# Fitting an antibody to a charged surface of AF_0905

A surface that mixes acidic and basic side chains with aromatic rings and exposed backbone poses a problem of balance. A binder must cover the nonpolar parts while offering new partners to the polar groups it strips of water. Here the surface belongs to the UPF0292 protein AF_0905 from Archaeoglobus fulgidus, and the binder is an antibody Fv.

Target sequence: MEDYKPFFEAIDELKEKSENGWVVVVEGKKDVRSLRAIGVSGEIVVFTGYASTADTLKDRKVIILTDSDAKGMEIEKGLVEALKTYGKIPDVEIKRKIFSNVRKEISKVEEISAFYEKISGIEL

Starting antibody: VH: EVQLVQSGAEVKKPGSSVKVSCKASGGTFSDYTISWVRQAPGQGLEWMGRIIPIFDTANYAQKFQGRVTITADESTSTAYMELSSLRSEDTAVYYCARESYYRYDGYYFDYWGQGTLVTVSS VL: NFMLTQPHSVSESPGKTVTISCTRSSGSIASNYVQWYQQRPGSAPTTVIYEDNQRPSGVPDRFSGSIDSSSNSASLTISGLKTEDEADYYCQSYDSSTYHWVFGGGTKLTVL

A model of the two together, with the target as the first chain:
Amino acid sequence: MEDYKPFFEAIDELKEKSENGWVVVVEGKKDVRSLRAIGVSGEIVVFTGYASTADTLKDRKVIILTDSDAKGMEIEKGLVEALKTYGKIPDVEIKRKIFSNVRKEISKVEEISAFYEKISGIEL
Amino acid sequence: EVQLVQSGAEVKKPGSSVKVSCKASGGTFSDYTISWVRQAPGQGLEWMGRIIPIFDTANYAQKFQGRVTITADESTSTAYMELSSLRSEDTAVYYCARESYYRYDGYYFDYWGQGTLVTVSS
Amino acid sequence: NFMLTQPHSVSESPGKTVTISCTRSSGSIASNYVQWYQQRPGSAPTTVIYEDNQRPSGVPDRFSGSIDSSSNSASLTISGLKTEDEADYYCQSYDSSTYHWVFGGGTKLTVL
Repeated sequence: MEDYKPFFEAIDELKEKSENGWVVVVEGKKDVRSLRAIGVSGEIVVFTGYASTADTLKDRKVIILTDSDAKGMEIEKGLVEALKTYGKIPDVEIKRKIFSNVRKEISKVEEISAFYEKISGIEL
Repeated sequence: EVQLVQSGAEVKKPGSSVKVSCKASGGTFSDYTISWVRQAPGQGLEWMGRIIPIFDTANYAQKFQGRVTITADESTSTAYMELSSLRSEDTAVYYCARESYYRYDGYYFDYWGQGTLVTVSS
Repeated sequence: NFMLTQPHSVSESPGKTVTISCTRSSGSIASNYVQWYQQRPGSAPTTVIYEDNQRPSGVPDRFSGSIDSSSNSASLTISGLKTEDEADYYCQSYDSSTYHWVFGGGTKLTVL
């Protein structure tokens, strides 16, 4: 449990921001299901393209939560740049906090709920 | 309907350059990555590089680094691939392909151009 | 970098089943999704499998994909072979360390 305390703290921060109007951007439908299972209750948007996703989110507070792998970092970088054209700076730090402490076990957002259940003992 | 239409066949001399165009229609050009793939006669598919049009940023396979330049013009929804210092082994069909988005429809090359034959005569 | 190795050719009779392998040379085949492309002579490739085992809309369910971690390979299986399946087939995967796409060498399927 102590080895995973930063992971749980990052999940709590994610849930709090989601409740307070931050929109979470993910790569796919399985990621949405995973985040709902752990209690993320606010709006979640699936990435559909750099320009179209940024246009949808240009007036919103945004958390980018793509996978912690090369493609997920590429999408994050691209969406950050696209949102900059609207003067928006998305949160990319929650993703780093979630994965930096568990990256040897998981790298995909869709894996979060099963991993959470495994290390917490809470049935989801 | 998404389409990728490439420029016509070319015959080139060794040492020259070729620039192939790929015009996209039926979608939002800045949403997608465009890859370039070539195929020498009787050979397999070989990935050359890609561009993400919204950044105007490209990366290239190591084999082609220094000889290939991939660009995009968002105003005309057109990607370009230029290969310099041509040799006879560069004779191939050159394809552009659009990378589909990961997780919504999967991640793959969902649309391909018709191909452009470039012949380098020695 | 890794390579994807496919058999040069395979053949089988109409109505039968064929499997085309795609073996990754280094690192795990499971590290990145595998795609399969079909190319008929004179035509651009088209996708028959993405994300290891998913079919794009319009691809018949007799095309299936699988991963075998023990042999470090992916497989394309075509059941109920038809003469129209005669084509070249390529596997493809992403190299996350270089941000490059890698294609297999291709397999010519002959339907006799």

Structures and outcomes alike come from a model's assessment of the predicted interface, not from measurement. Antibody residues carry the prefix H: (heavy) or L: (light) and are numbered sequentially along each chain; target residues have no prefix. Each step modifies the incumbent, the best design so far, and is compared with it.

## Step 1

The starting antibody has no reliable placement on the target, so the residues replaced in H:Ser30→Met, H:Ile52→Lys and H:Arg103→Lys have no assignable contacts. The variant fares just as poorly in the prediction, and the start remains the incumbent.

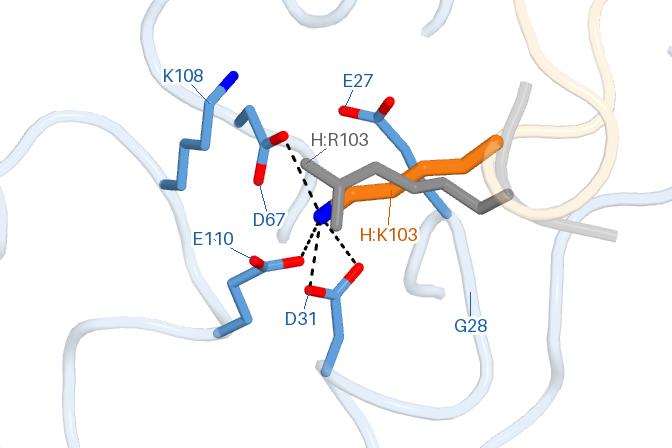
H:Arg103→Lys is shown with target Glu27, Asp31, Asp67 and Glu110, with the old side chain gray, the new one orange and target residues blue. Here and below, any dashes link polar atoms that lie close in one sampled model; a bond that most other predictions lack is treated as absent in the text.

## Step 2

The same unplaced antibody receives H:Ser30→Tyr, H:Asp31→Ser, H:Arg50→Lys, H:Ile52→Asn and H:Arg103→Asn. Again the prediction is no better. No dependable binding mode emerges, and the set is dropped.

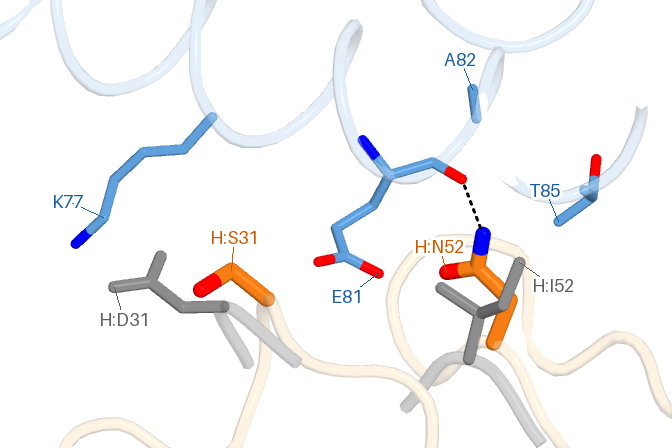
H:Asp31→Ser and H:Ile52→Asn appear with target Lys77, Glu81 and Ala82, the old binder overlaid on the new pose.

## Step 3

H:Thr33→Ala, H:Asp56→Gly, H:Thr57→Asp, H:Tyr104→Asp and H:Asp105→Ser alter all three heavy-chain loops, at positions without known partners. This design comes out ahead in the prediction, and all five substitutions are carried forward. Its placement is still uncertain, so contacts cannot explain the gain.

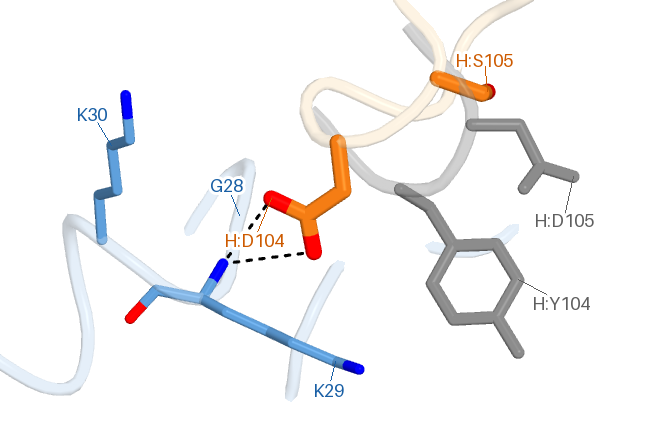
H:Tyr104→Asp and H:Asp105→Ser are drawn with target Gly28, Lys29 and Lys30.

## Step 4

H:Tyr102→Val removes a ring from CDR-H3, and L:Gln35→Lys adds a charge to CDR-L1; neither old residue has defined contacts. The pair probably falls behind and is not kept. The pose stays unresolved.

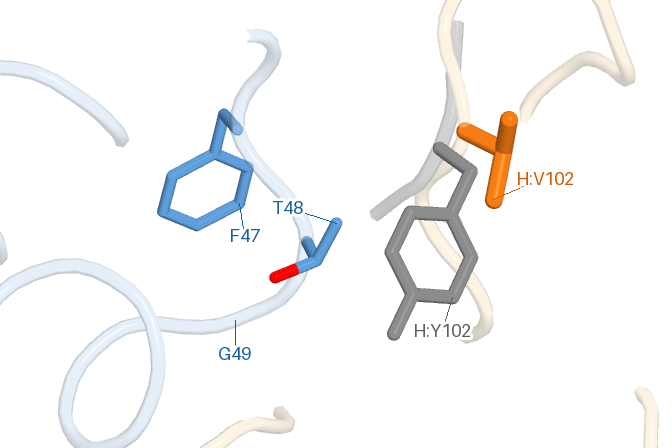
H:Tyr102→Val is shown with target Phe47, Thr48 and Gly49.

## Step 5

H:Asp31→Tyr exchanges a small CDR-H1 acid, as yet without an assigned partner, for a large aromatic. The prediction puts it behind the incumbent. Lost charge or added bulk could be responsible, but there is no trustworthy structure to consult.

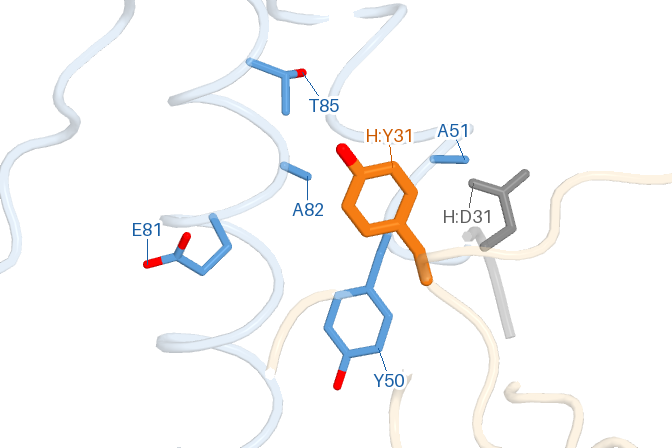
H:Asp31→Tyr appears with target Tyr50, Ala51 and Glu81, the old binder overlaid on the new pose.

## Step 6

H:Asp104→Pro, L:Ser31→Asp and L:Gln35→Lys also replace residues whose contacts are unknown. The variant comes out behind, with its placement unsettled. It shares L:Gln35→Lys with step 4, which casts suspicion on that lysine without isolating it.

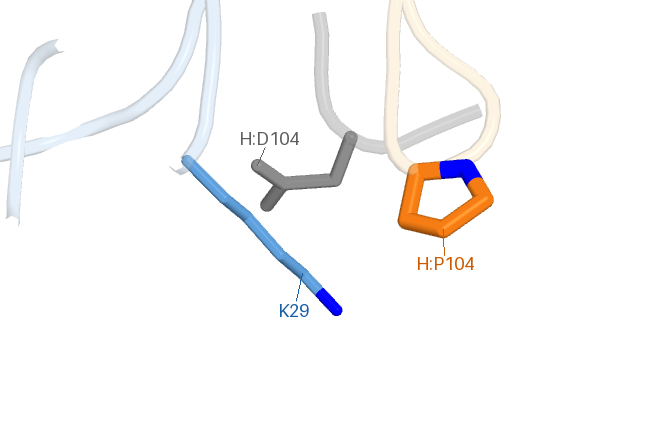
H:Asp104→Pro appears with target Lys29, the old binder overlaid on the new pose.

## Step 7

H:Ala33→His, H:Ser105→Arg and H:Tyr107→Trp enlarge three side chains that have no established contacts. The result comes out far ahead in the prediction and becomes the incumbent.

A defined pose now appears. In CDR-H1, H:His33 rests against target Tyr50 and hydrogen-bonds to it. In CDR-H3, H:Trp107 lies against Phe47 and Tyr50, while H:Arg105 forms salt bridges with target Glu27, Asp31, Asp67 and Glu110. Covering the aromatic patch and countering the acidic cluster plausibly anchor the antibody, although no single substitution can take the credit.

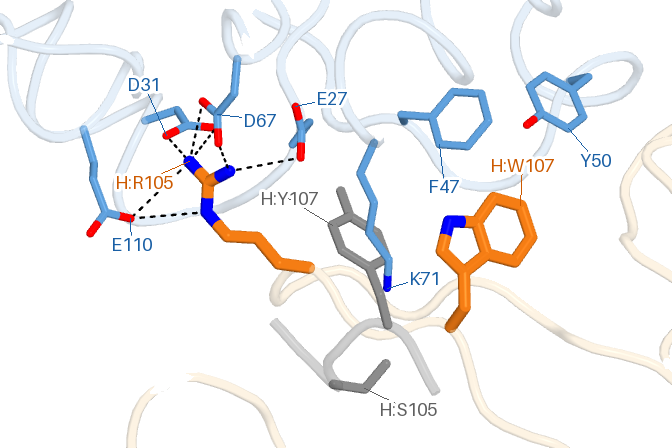
H:Tyr107→Trp and H:Ser105→Arg are shown with target Glu27, Asp31, Phe47, Tyr50, Asp67, Lys71 and Glu110.

## Step 8

H:Gly27→Tyr in CDR-H1 and H:Gly106→Asp in CDR-H3 replace glycines that make no consistent target contact. The design falls behind and is discarded.

H:Tyr27 finds no partner, while H:Asp106 forms a salt bridge with Lys71. Hydrogen bonds appear elsewhere, but H:Ile54 loses its packing against Gly78, as does H:Tyr101 against Thr48. The new polar contacts may not repay the lost packing or the conformational freedom of glycine.

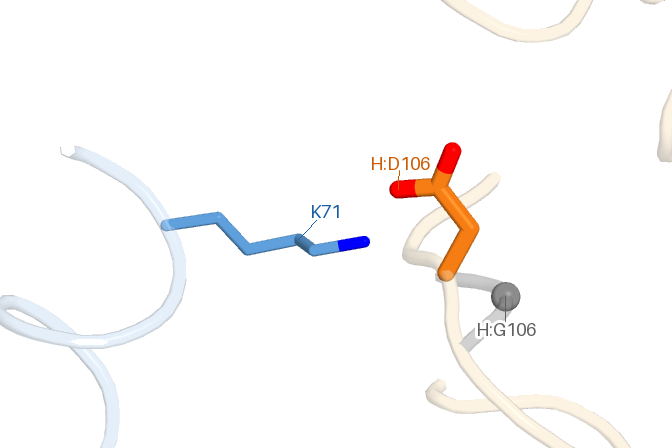
H:Gly106→Asp is drawn with target Lys71.

## Step 9

H:Asp31→Thr changes a residue that sits against Gly49 and Ser52, hydrogen-bonding to Ser52 and to the backbone of Tyr50, Ala51 and Ser52. This lone substitution lands far behind in the prediction.

The defined pose disappears. A carboxylate is well suited to accepting several hydrogen bonds from backbone amides at the start of a helix. Neutral threonine presumably cannot fill that role, an explanation that also fits tyrosine in step 5.

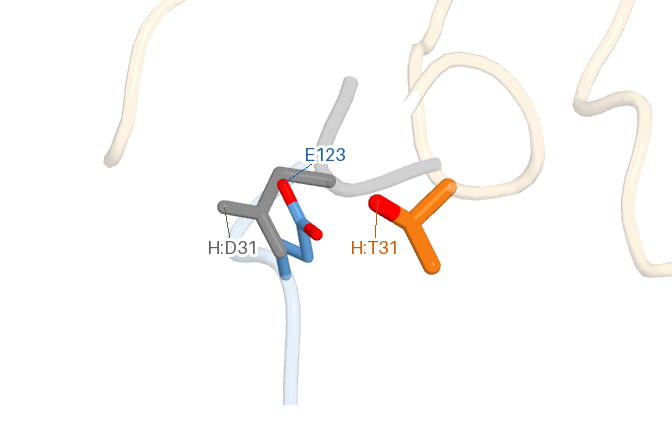
H:Asp31→Thr appears with target Glu123, the old binder overlaid on the new pose.

## Step 10

H:Phe55→Tyr and H:Asp57→Glu modify CDR-H2, where the phenylalanine lies against Lys77 and Gly78 and the aspartate forms a salt bridge with Lys77. The pair comes out ahead and joins the incumbent.

H:Tyr55 keeps the ring's contacts and also reaches Glu81, while H:Glu57 preserves the salt bridge. Elsewhere, H:Asn59 gains a hydrogen bond to Glu74, and L:Tyr99 meets Lys71. The slightly longer side chains may fit this helix better, though their contributions cannot be separated.

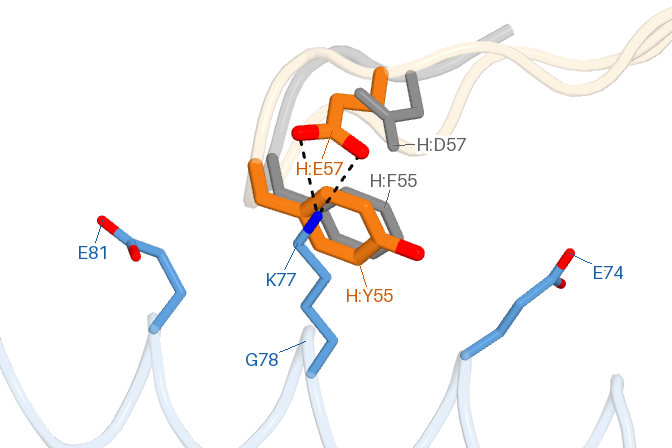
H:Phe55→Tyr and H:Asp57→Glu are shown with target Glu74, Lys77, Gly78 and Glu81.

## Step 11

H:Asn59→Tyr replaces that hydrogen-bond partner of Glu74, and L:Thr98→Leu replaces a CDR-L3 residue that grazes Ala70. The prediction is about level, so the incumbent stays.

H:Tyr59 only brushes Glu74, and L:Leu98 has no lasting contact. H:Arg105 gains a salt bridge to Glu27 and contact with Gly28, while H:Tyr55 loses Glu81 and H:Asp104 loses Gly28 and Lys29. These shifts may roughly cancel.

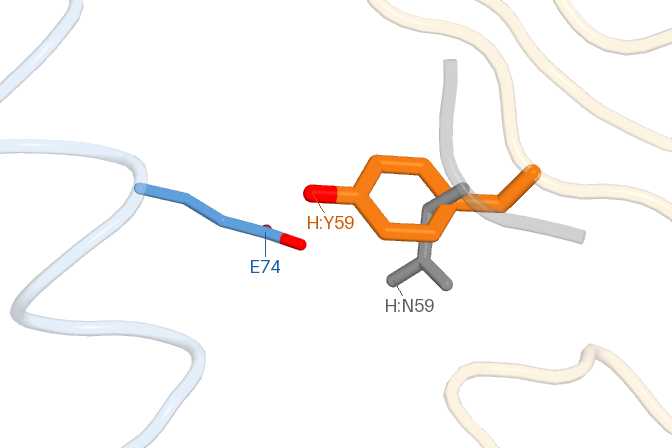
H:Asn59→Tyr is drawn with target Glu74.

## Step 12

H:Gly27→Tyr, H:Arg103→Ser and L:Asn32→Asp change loop residues with no regular hold on the target. The variant roughly ties with the incumbent and is not adopted.

The new side chains also remain unengaged, while contacts elsewhere are traded: Glu74, for example, hydrogen-bonds to L:Tyr94 instead of H:Asn59. Tolerance of H:Tyr27 here suggests that H:Asp106 is the likelier liability in step 8.

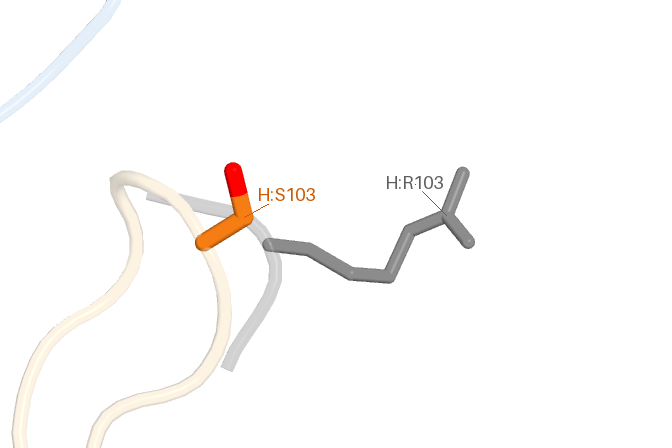
H:Arg103→Ser is shown with no target residue near enough to draw.

## Step 13

H:Arg103→Ser and L:Asn32→Asp now accompany L:His100→Gly in CDR-L3; none of the old residues steadily touches the target. Neither design pulls ahead, and the incumbent is retained.

H:Ser103 skims Glu27, Gly28, Lys29 and Val46, L:Asp32 grazes Lys71, and L:Gly100 has no partner. The hydrogen bond from H:Asn59 is again lost without evident cost, suggesting that it is dispensable.

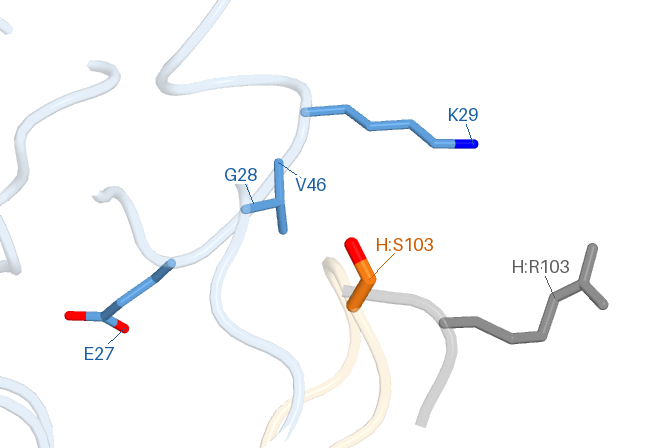
H:Arg103→Ser is drawn with target Glu27, Gly28, Lys29 and Val46.

## Step 14

H:Tyr101→Gly changes a CDR-H3 residue that hydrogen-bonds to the Glu27 backbone and nestles against Phe47, Thr48 and Ile75. Alongside it, L:Tyr94→Trp enlarges a CDR-L3 ring resting on Lys71. The prediction places this pair far behind.

The antibody can no longer be placed reliably. Removing the well-connected heavy-chain tyrosine is a plausible cause, but crowding by the tryptophan cannot be excluded.

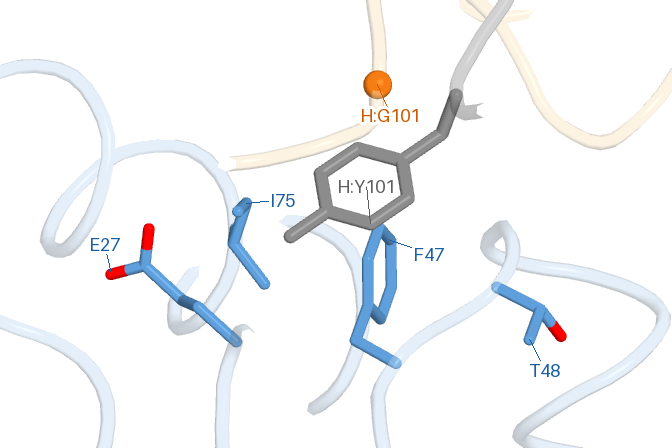
H:Tyr101→Gly is shown with target Glu27, Phe47, Thr48 and Ile75.

## What the target favors

The best design is that of step 10, which also carries the substitutions of steps 3 and 7: VH: EVQLVQSGAEVKKPGSSVKVSCKASGGTFSDYHISWVRQAPGQGLEWMGRIIPIYGEANYAQKFQGRVTITADESTSTAYMELSSLRSEDTAVYYCARESYYRDRGWYFDYWGQGTLVTVSS VL: NFMLTQPHSVSESPGKTVTISCTRSSGSIASNYVQWYQQRPGSAPTTVIYEDNQRPSGVPDRFSGSIDSSSNSASLTISGLKTEDEADYYCQSYDSSTYHWVFGGGTKLTVL

It comes out far ahead of the start in the prediction, with an interface modelled at moderate confidence.

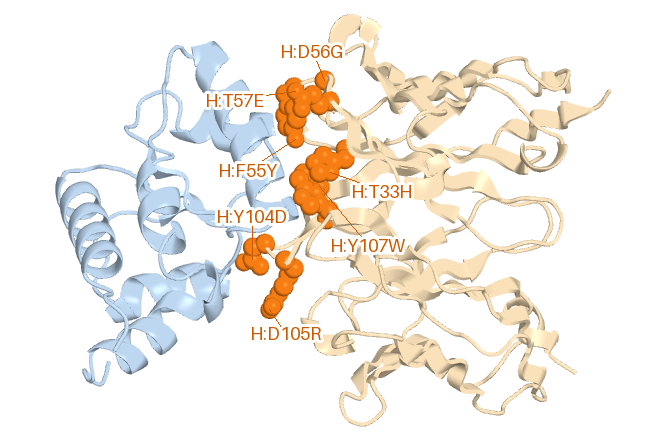
The final complex shows the target in pale blue, the binder in pale orange and side chains that differ from the start as orange spheres.

The predictions favor an aromatic center, with H:His33, H:Tyr101 and H:Trp107 gathered around target Phe47 and Tyr50, supported by nonpolar H:Ile52 and H:Ile54. Further rings, H:Tyr55, L:Tyr94 and L:Tyr99, lie along the helix running from Ala70 to Ala82.

Around this center, they favor precisely placed charges. The best-isolated preference is for H:Asp31 against the backbone of Tyr50 to Ser52. Basic H:Arg50 pairs with Glu74, and acidic H:Glu57 with Lys77. H:Arg105 may suit the acidic cluster, but its salt bridges are not steady in the final model.

The predictions argue against replacing H:Asp31 with threonine or tyrosine and, less directly, against removing the H:Tyr101 ring, enlarging L:Tyr94, or putting an acid at H:106 or a lysine at L:35. They favor extending existing contacts while keeping the packing around them intact.